# Fitting a helical minibinder to a hydrogenase maturation protease

How can a small helical protein cover a surface that is both greasy and charged? This site on a hydrogenase maturation protease from Actinomycetota mixes aliphatic and aromatic side chains with acidic ones, spread over helices and loops. An 84-residue binder must bury nonpolar surface without depriving charged groups of water or partners. All structures and binding effects here are predictions and may be mistaken.

Target sequence: MDPVRQIARAVLYEGYLLWPYRESALKNRHRWTIGGVHPEGYGSPWLMRTECLLEAGPSDALDVCVRFLHVVTRHPAGQEATEREVTVPGLVLDELLRGPVVTEIEVADGLLRGPGDEARAWEALSGRIETSAERLRPGLARIRVEVVNTTPWPGGSRDEAMLRTLVSAHTVLRAPGARFVSLMDPPEELRAYAAGCDNVGAWPVLVGEDTMLSSPIILYDNPKIAPESPGDLFDATEIDQLLTLSVLALSDEERREIRAGDPRAREILDRCEALTPEELMRLHGVMRKEEHA

Starting binder: SMKLLVIKALLELSISIIKKHSEKYTPEEVEDILKDLEELDAIKDTLSEDELREKFMKILKKHTKKYGKKFWKFAAPHMQILMN

Computed backbone of the complex, before any changes:
């Protein structure tokens, strides 16, 4: 079993970060918006950039794998997601140092008929993976992987954009016989190099010594998946409080988009917007200081 | 700003949640985590939005490294709100 795939399924695809308590027979589709790389014409983010440090010789090889969920429309109703992956194997560091390698993401649209009148349909996806390397010193290189969603965007709703999104996109880099450097806690002599890594929508973490998981959400090095995970750490009141703060942290544009697309989200937004600053501060204990601001 | 108010409220909520669910941690873990969070809470009104965000994020990353998935599950919704 691929341990990175286990981490992705438990952490990235379940969507527990925004909604710690979820119970849905269809895997609530709102969970699938975490870490999405959208069609460029729709809006940000349309690019995910991973930069990390690799201690390796020129003959060492790197495998790059980009994984994501692809939303599938079910007929007569519903949605689900299919895992997709694009692998770029055997990238020799010396060759990467001489020039970038570009790999296309191509998934044709499709329709599969099931029992009775059931059917599954999905929109075409296109994108690009660009892998490159820069030598920083003998035995140390910076690896860059950029993932761009180049799917044509004809305009439309957020729901239509999600059909053309690389949902929960993450990049797995593996270099057997070489060693990735922790970006979170690098050796002191490598700290400046680690600080120079420019990650966009990506948080690379170690999985062992020879594998880096570039996560669309903040993680920690060597994430552990217990065989029997504990229950949720939040009660229902705490979930409501976190949701309220999450909504209040959104931009006006983000609020407009959610309000237009989902009646349940609209109800939540209406409730949050009806809170006075005093009511919010009283609920969270900041009321007195904000009166003087 | 609204974001500064949200971050302050989030910090107070994080402390409340750790205290309420202290049985999910050892006493030493609770003391270690709360020390950092309560020290930040004590000075939060003297900090800019960026300063508060950075210090809060640093605390969450520190304890995620120390305590692994158990703390990460708690910290991750906070981190996501902080990054907005």
């Amino acid at each position: 079993m691929d341990p990175v795939r286990q981490i992705a399924r438990a952490v990235l695809y379940e969507g527990y970060l925004l909604w710690p308590y979820r119970e849905s027979a269809l895997k609530n589709r709102h969970r699938w918006t975490i870490g999405g790389v959208h069609p460029e014409g729709y809006g940000s983010p349309w690019l995910m950039r991973t930069e990390c440090l690799l201690e390796a010789g020129p003959s060492d090889a790197l495998d790059v794998c980009v994984r994501f969920l692809h939303v599938v429309t079910r007929h007569p109703a519903g949605q689900e997601a299919t895992e997709r992956e694009v692998t770029v194997p055997g990238l020799v560091l010396d060759e990467l140092l001489r020039g970038p390698v570009v790999t296309e993401i191509e998934v044709a649209d499709g329709l599969l008929r099931g029992p009775g009148d059931e059917a599954r349909a999905w929109e075409a996806l296109s994108g690009r993976i660009e892998t490159s390397a820069e030598r920083l010193r003998p035995g140390l290189a910076r690896i860059r992987v950029e993932v761009v969603n180049t799917t044509p965007w004809p305009g439309g709703s957020r729901d239509e954009a999600m059909l053309r999104t690389l949902v929960s996109a993450h990049t797995v880099l593996r270099a057997p016989g070489a060693r990735f450097v922790s970006l979170m806690d690098p050796p002191e002599e490598l700290r400046a190099y680690a600080a120079g890594c420019d990650n966009v929508g990506a948080w690379p973490v170690l999985v062992g010594e020879d594998t880096m998981l570039s996560s669309p959400i903040i993680l920690y090095d060597n994430p552990k998946i217990a065989p029997e995970s504990p229950g949720d750490l939040f009660d229902a009141t705490e979930i409501d409080q976190l949701l309220t703060l999450s909504v209040l942290a959104l931009s006006d544009e983000e609020r407009r988009e959610i309000r237009a697309g989902d009646p349940r989200a609209r109800e939540i937004l209406d409730r949050c917007e009806a809170l006075t600053p005093e009511e919010l501060m009283r609920l969270h204990g900041v009321m007195r200081k904000e009166e003087h601001a | 700003s609204m974001k500064l108010l949200v971050i302050k409220a989030l910090l107070e909520l994080s402390i409340s949640i750790i205290k309420k669910h202290s049985e999910k941690y050892t006493p030493e873990e609770v003391e270690d985590i709360l020390k950092d969070l309560e020290e930040l809470d004590a000075i939060k009104d003297t900090l800019s939005e960026d300063e508060l965000r950075e210090k809060f994020m640093k605390i969450l990353k520190k304890h995620t490294k120390k305590y692994g998935k158990k703390f990460w599950k708690f910290a991750a919704p906070h981190m996501q709100i902080l990054m907005n």

Each variant is built on the baseline, the best design so far, and compared with it. Substitutions are always in the binder. The first baseline is the starting design, which has no reliably predicted position on the target.

## 1. L13→T

Problem: What happens when L13→T puts a smaller, more polar residue in helix 1?

Solution: Expected binding is about the same. Neither design docks convincingly, so there are no contacts to interpret, and L13 stays.

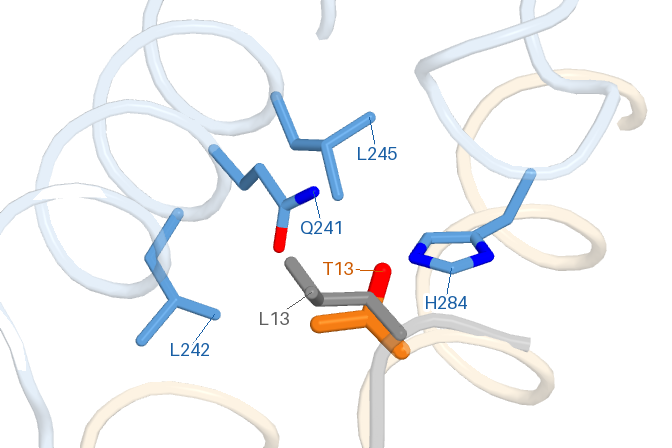
L13→T near target Q241, L242 and L245, with the old side chain gray, the new one orange and target residues blue. Dashes in these pictures mark polar contacts in a single prediction; a bond that most other predictions lack is treated as absent in the text.

## 2. Q80→E

Problem: How does a negative charge in helix 4, from Q80→E, affect binding?

Solution: The variant is expected to be a comparable binder. E80 only grazes target W19, apparently giving the charge little to do. The baseline is unchanged.

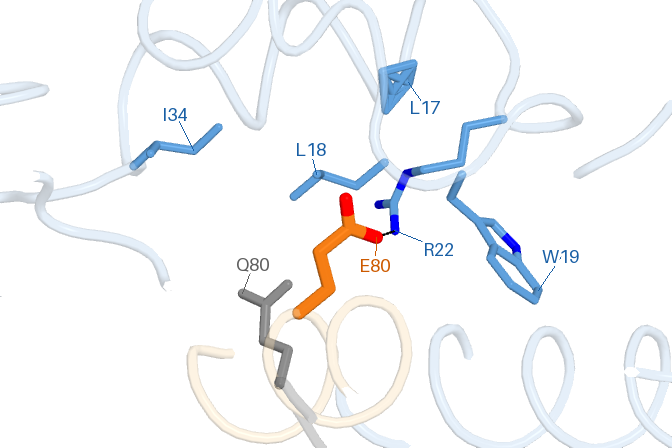
Q80→E beside target L18, W19 and R22.

## 3. K69→P

Problem: What does K69→P do near the start of helix 4?

Solution: It is expected to make a stronger binder and becomes the baseline. Where placement was uncertain, P69 now rests against target Y220, K224 and A226. Proline is well tolerated in a helix's first turn, so it may steady the backbone while offering a compact packing surface.

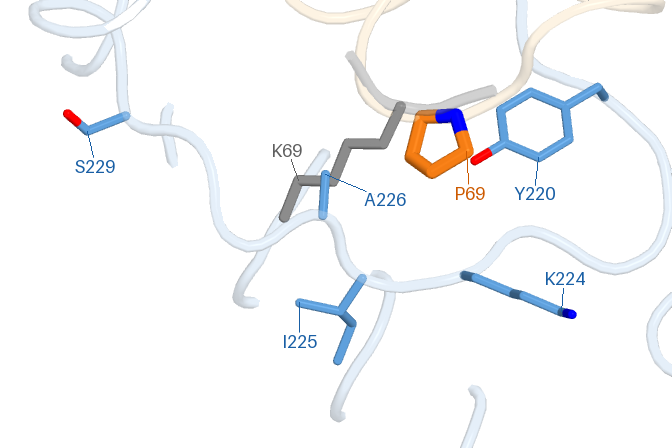
K69→P with target Y220, K224 and A226.

## 4. P69→V

Problem: How does another small nonpolar residue compare, in P69→V?

Solution: A weaker binder is expected, so P69 stays. V69 meets target V11 instead of proline's partners. Binder K73 gains a salt bridge to target E14, but packing against target D185, I218 and D232 is lost. Proline's ring may help position the wider interface.

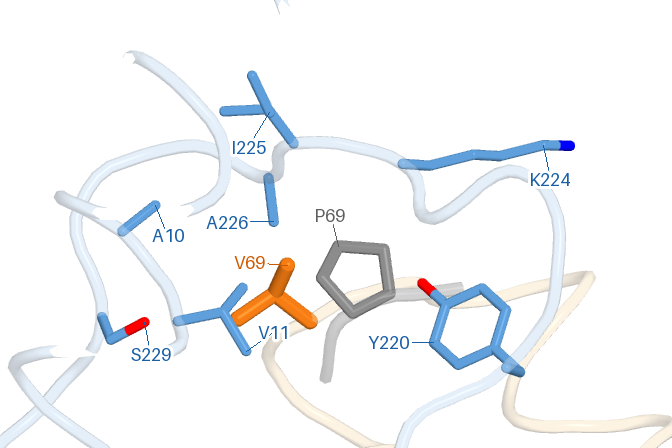
P69→V among target V11, Y220, K224 and A226.

## 5. K65→R

Problem: Does the kind of positive group in helix 3 matter, as in K65→R?

Solution: No real change in binding is expected, and K65 remains. Either residue forms a salt bridge with target D185, which suggests that both cations serve.

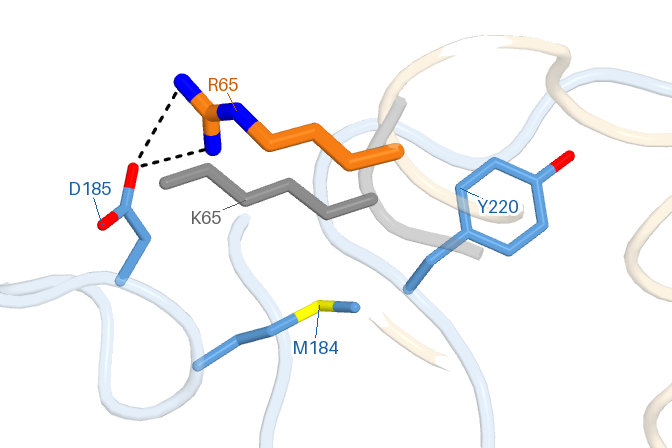
K65→R next to target M184, D185 and Y220.

## 6. Q80→L

Problem: What follows when Q80→L replaces an amide with a hydrocarbon?

Solution: This variant is expected to be a stronger binder and is carried forward. Q80 only brushes target L18, whereas L80 nestles against target I34 and I217. Binder A9 also gains contact with target L280. Leucine probably buries nonpolar surface that suits neither glutamine nor glutamate.

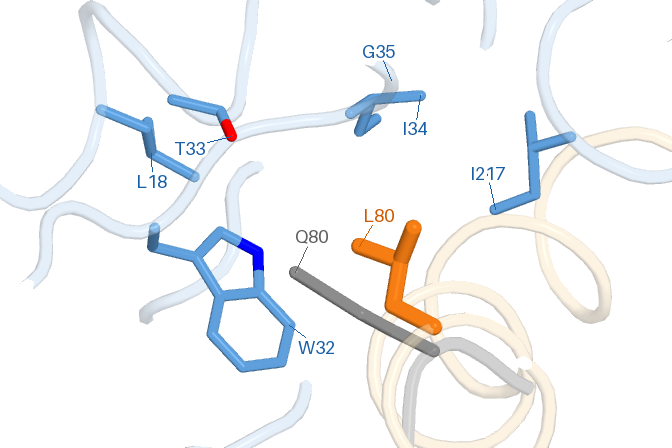
Q80→L with target L18, W32, I34 and I217.

## 7. F74→L

Problem: What is the effect of F74→L, an aromatic-to-aliphatic exchange in helix 4?

Solution: The result is expected to be a weaker binder, so F74 stays. Both residues contact target F234, but packing against target E228, D232 and L280 disappears, despite a new salt bridge from binder K20 to target E238. The larger ring may seat the surrounding helices better.

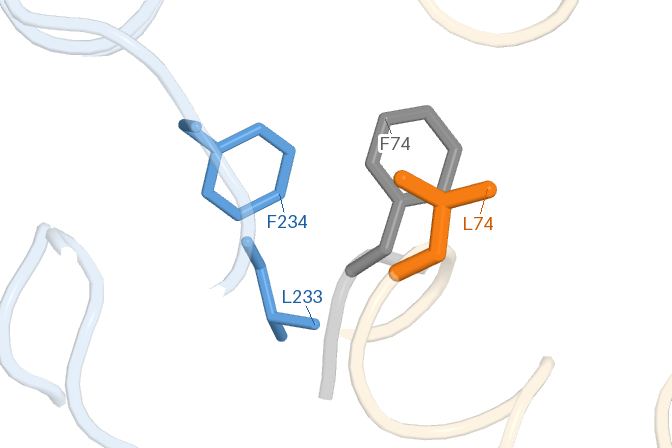
F74→L beside target L233 and F234.

## 8. H78→F

Problem: How does H78→F, a more hydrophobic ring in helix 4, fare?

Solution: It is expected to give a weaker binder and is set aside. H78 lightly touches target F234 and L242. F78 engages L242 more fully, but binder I81 loses target L245 and binder N84 loses target A249. The local gain seems to cost neighboring contacts.

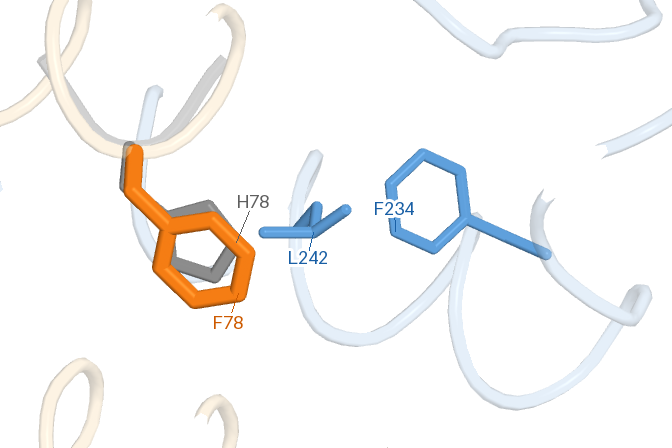
H78→F with target F234 and L242.

## 9. Y25→R

Problem: What does Y25→R do in the loop after helix 1?

Solution: The variant is expected to be a much weaker binder and is dropped. It can no longer be placed reliably. Y25 only skims target L233, so its target contacts do not explain this; it may support the binder's own fold.

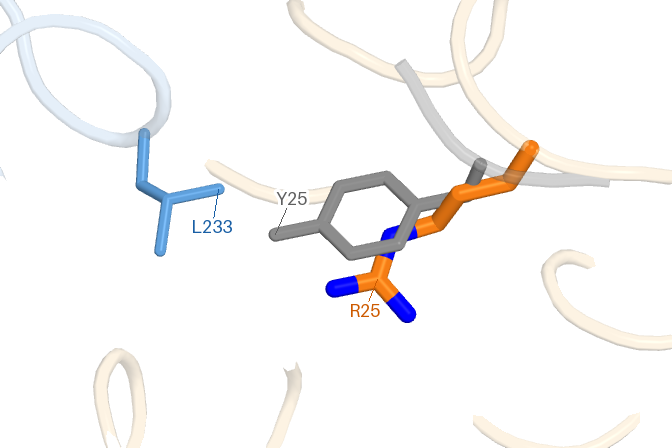
Y25→R near target L233, with the variant overlaid on the baseline's pose.

## 10. L13→I/K70→R

Problem: What comes of two conservative substitutions in helices 1 and 4, L13→I/K70→R?

Solution: A much weaker binder is expected, and neither is kept. Residue 13 retains target Q241 but trades L242 for L245. K70 lies against target E228 and L233, while R70 hardly reaches L233. Altered shape at either position could be responsible.

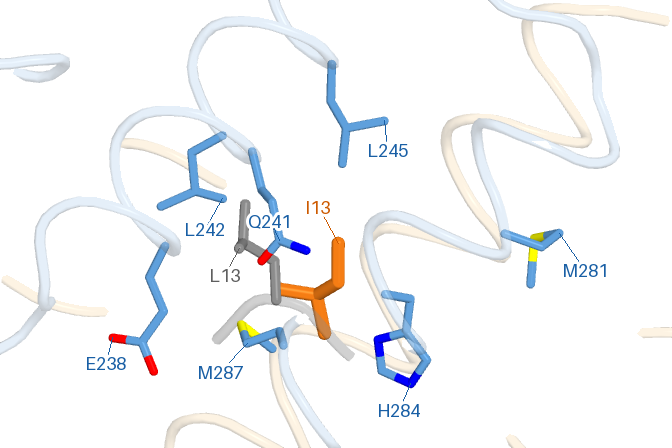
L13→I among target Q241, L242 and L245.

## 11. K73→A/I81→L

Problem: How does the design respond to K73→A/I81→L, both in helix 4?

Solution: It is expected to be a far weaker binder, so the baseline holds. There, K73 hydrogen-bonds to the backbone of target A226 and E228, and I81 fits against target L242, L245 and S246. The variant has no dependable docking, and this pair alone cannot show which substitution is responsible.

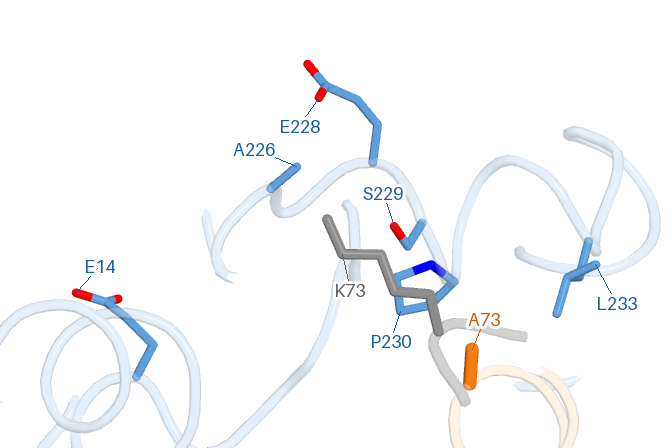
K73→A near target A226, E228 and L233.

## 12. I81→L/M83→Y

Problem: What about I81→L/M83→Y, near the end of helix 4?

Solution: This too is expected to be a far weaker binder and is discarded. The baseline's M83 contacts target W203 and I217, but the variant's placement is uncertain. Suspicion falls on I81→L, which it shares with the preceding variant.

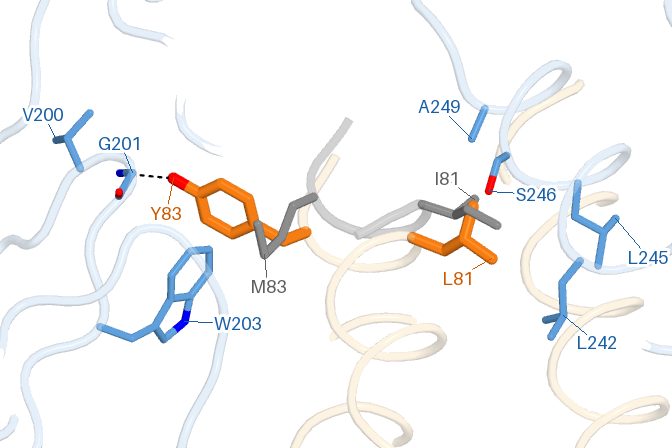
I81→L/M83→Y with target W203, L242, L245 and S246.

## 13. F74→L/L80→V

Problem: What happens when F74→L/L80→V shrinks two side chains in helix 4?

Solution: The expectation is a much weaker binder, and the baseline stands. L74 still meets target F234, but V80 scarcely reaches target I34 and I217. Since F74→L alone costs less, valine's shorter reach probably adds to the loss.

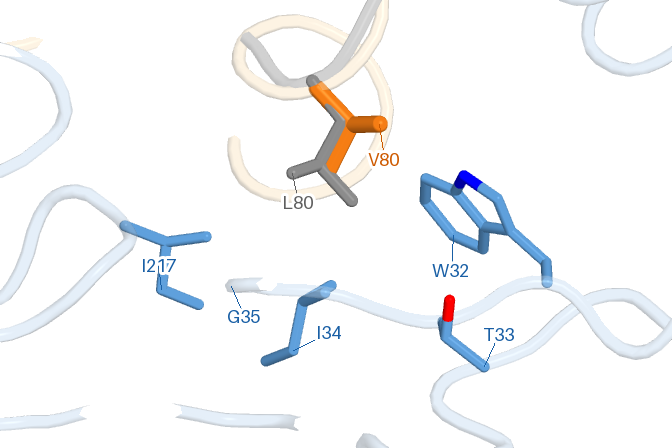
L80→V beside target W32, I34 and I217.

## 14. I81→L

Problem: What does I81→L do alone?

Solution: It is expected to produce a far weaker binder, so I81 stays. The fit against target L242, L245 and S246 gives way to uncertain docking. Because the residues are isomers, branching probably matters. This substitution could account for variants 11 and 12, leaving the effects of K73→A and M83→Y unknown.

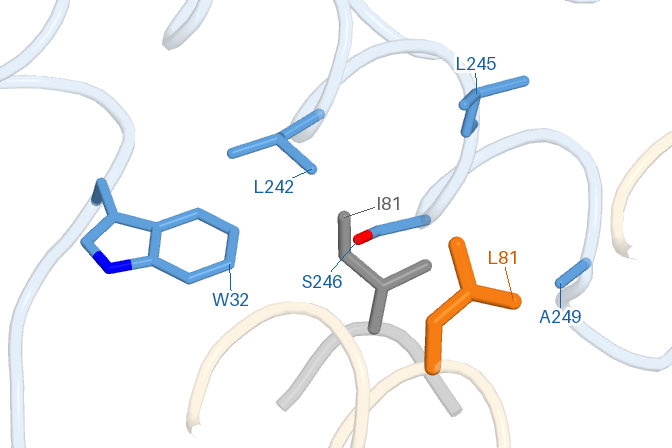
I81→L among target L242, L245 and S246.

## 15. W72→H/A76→V

Problem: What results when W72→H/A76→V shrinks one residue and enlarges another a turn along helix 4?

Solution: The variant is expected to be a much stronger binder, and both substitutions enter the baseline. H72 gives up tryptophan's contacts with target V11 and I217, but keeps L219, Y220 and a hydrogen bond to the I218 backbone. A76 merely brushes target I217, whereas V76 sits against Y16, I34 and I217. Binder K65 also gains a hydrogen bond to the backbone of target M184. Redistributing bulk may fill this hydrophobic patch better, though neither substitution can be credited separately.

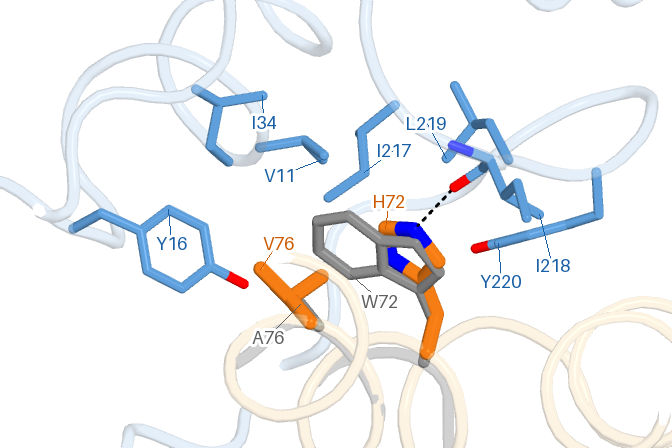
W72→H/A76→V with target Y16, I34, I217, I218 and Y220.

## 16. I17→V

Problem: Does removing one carbon in helix 1, through I17→V, matter?

Solution: An about equally strong binder is expected, and I17 is retained. Both side chains contact target F234 and E238, so the extra carbon appears dispensable.

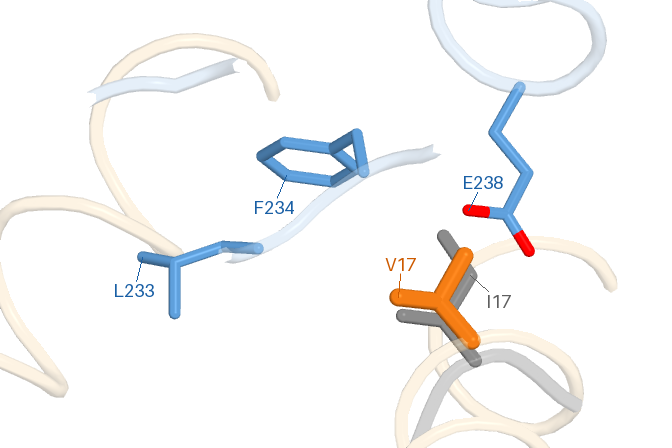
I17→V near target L233, F234 and E238.

## 17. K3→R/L80→F

Problem: How do larger side chains in helices 1 and 4 fare in K3→R/L80→F?

Solution: This is expected to be a much weaker binder and is not adopted. R3 hydrogen-bonds to the backbone of target A249, which K3 only grazes. F80 keeps target I34 but exchanges W32 and I217 for L18 and S246, and binder V76 also loses target I217. The ring may be too bulky, although its effect is not isolated.

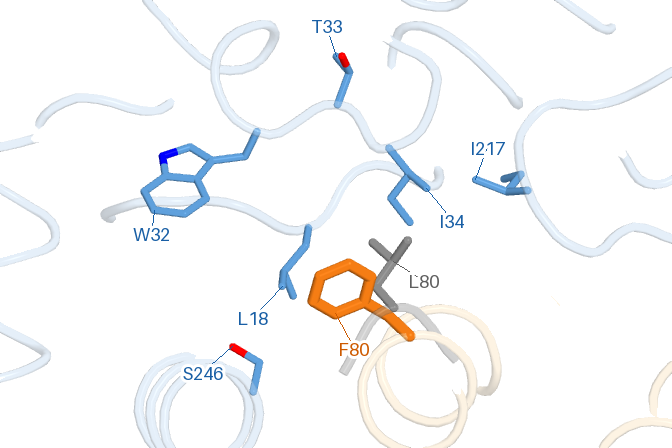
L80→F among target L18, W32, I34, I217 and S246.

## What this target wants from a binder

The best design carries K69→P/W72→H/A76→V/Q80→L. It has a confidently modelled interface and is expected to be a much stronger binder than the start.

Final binder: SMKLLVIKALLELSISIIKKHSEKYTPEEVEDILKDLEELDAIKDTLSEDELREKFMKILKKHTKKYGPKFHKFAVPHMLILMN

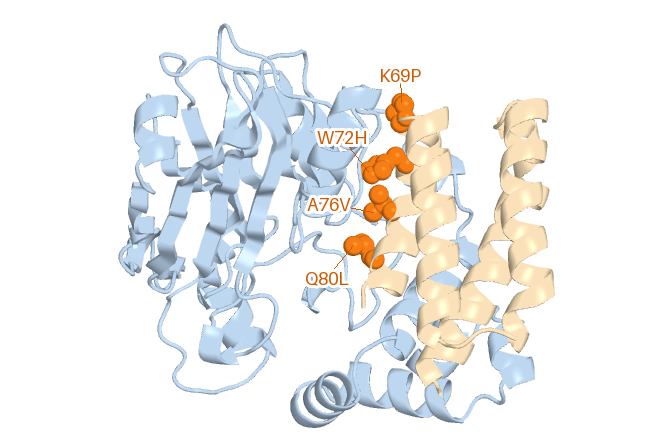
The whole final complex, with the target pale blue, the binder pale orange and side chains that differ from the start as orange spheres.

The predictions favor an interface centered on binder helix 4, with medium-sized aliphatic residues fitted to the target's hydrophobic patches. They prefer leucine at 80, against target W32, I34 and I217, and isoleucine at 81, against target L242 and L245. They also favor proline at 69, an aromatic ring at 74 beside target F234, and histidine at 72 together with valine at 76.

The other helices add packing and polar partners. Binder L13 meets target Q241 and L242, position 17 accepts isoleucine or valine, and either lysine or arginine at 65 pairs with target D185.

The predictions discourage valine at binder position 69, leucine at 74 or 81, phenylalanine at 78 and arginine at 25. Less directly, they argue against shrinking or enlarging L80. Shape appears to count as much as hydrophobicity, and a new contact may not repay those it displaces.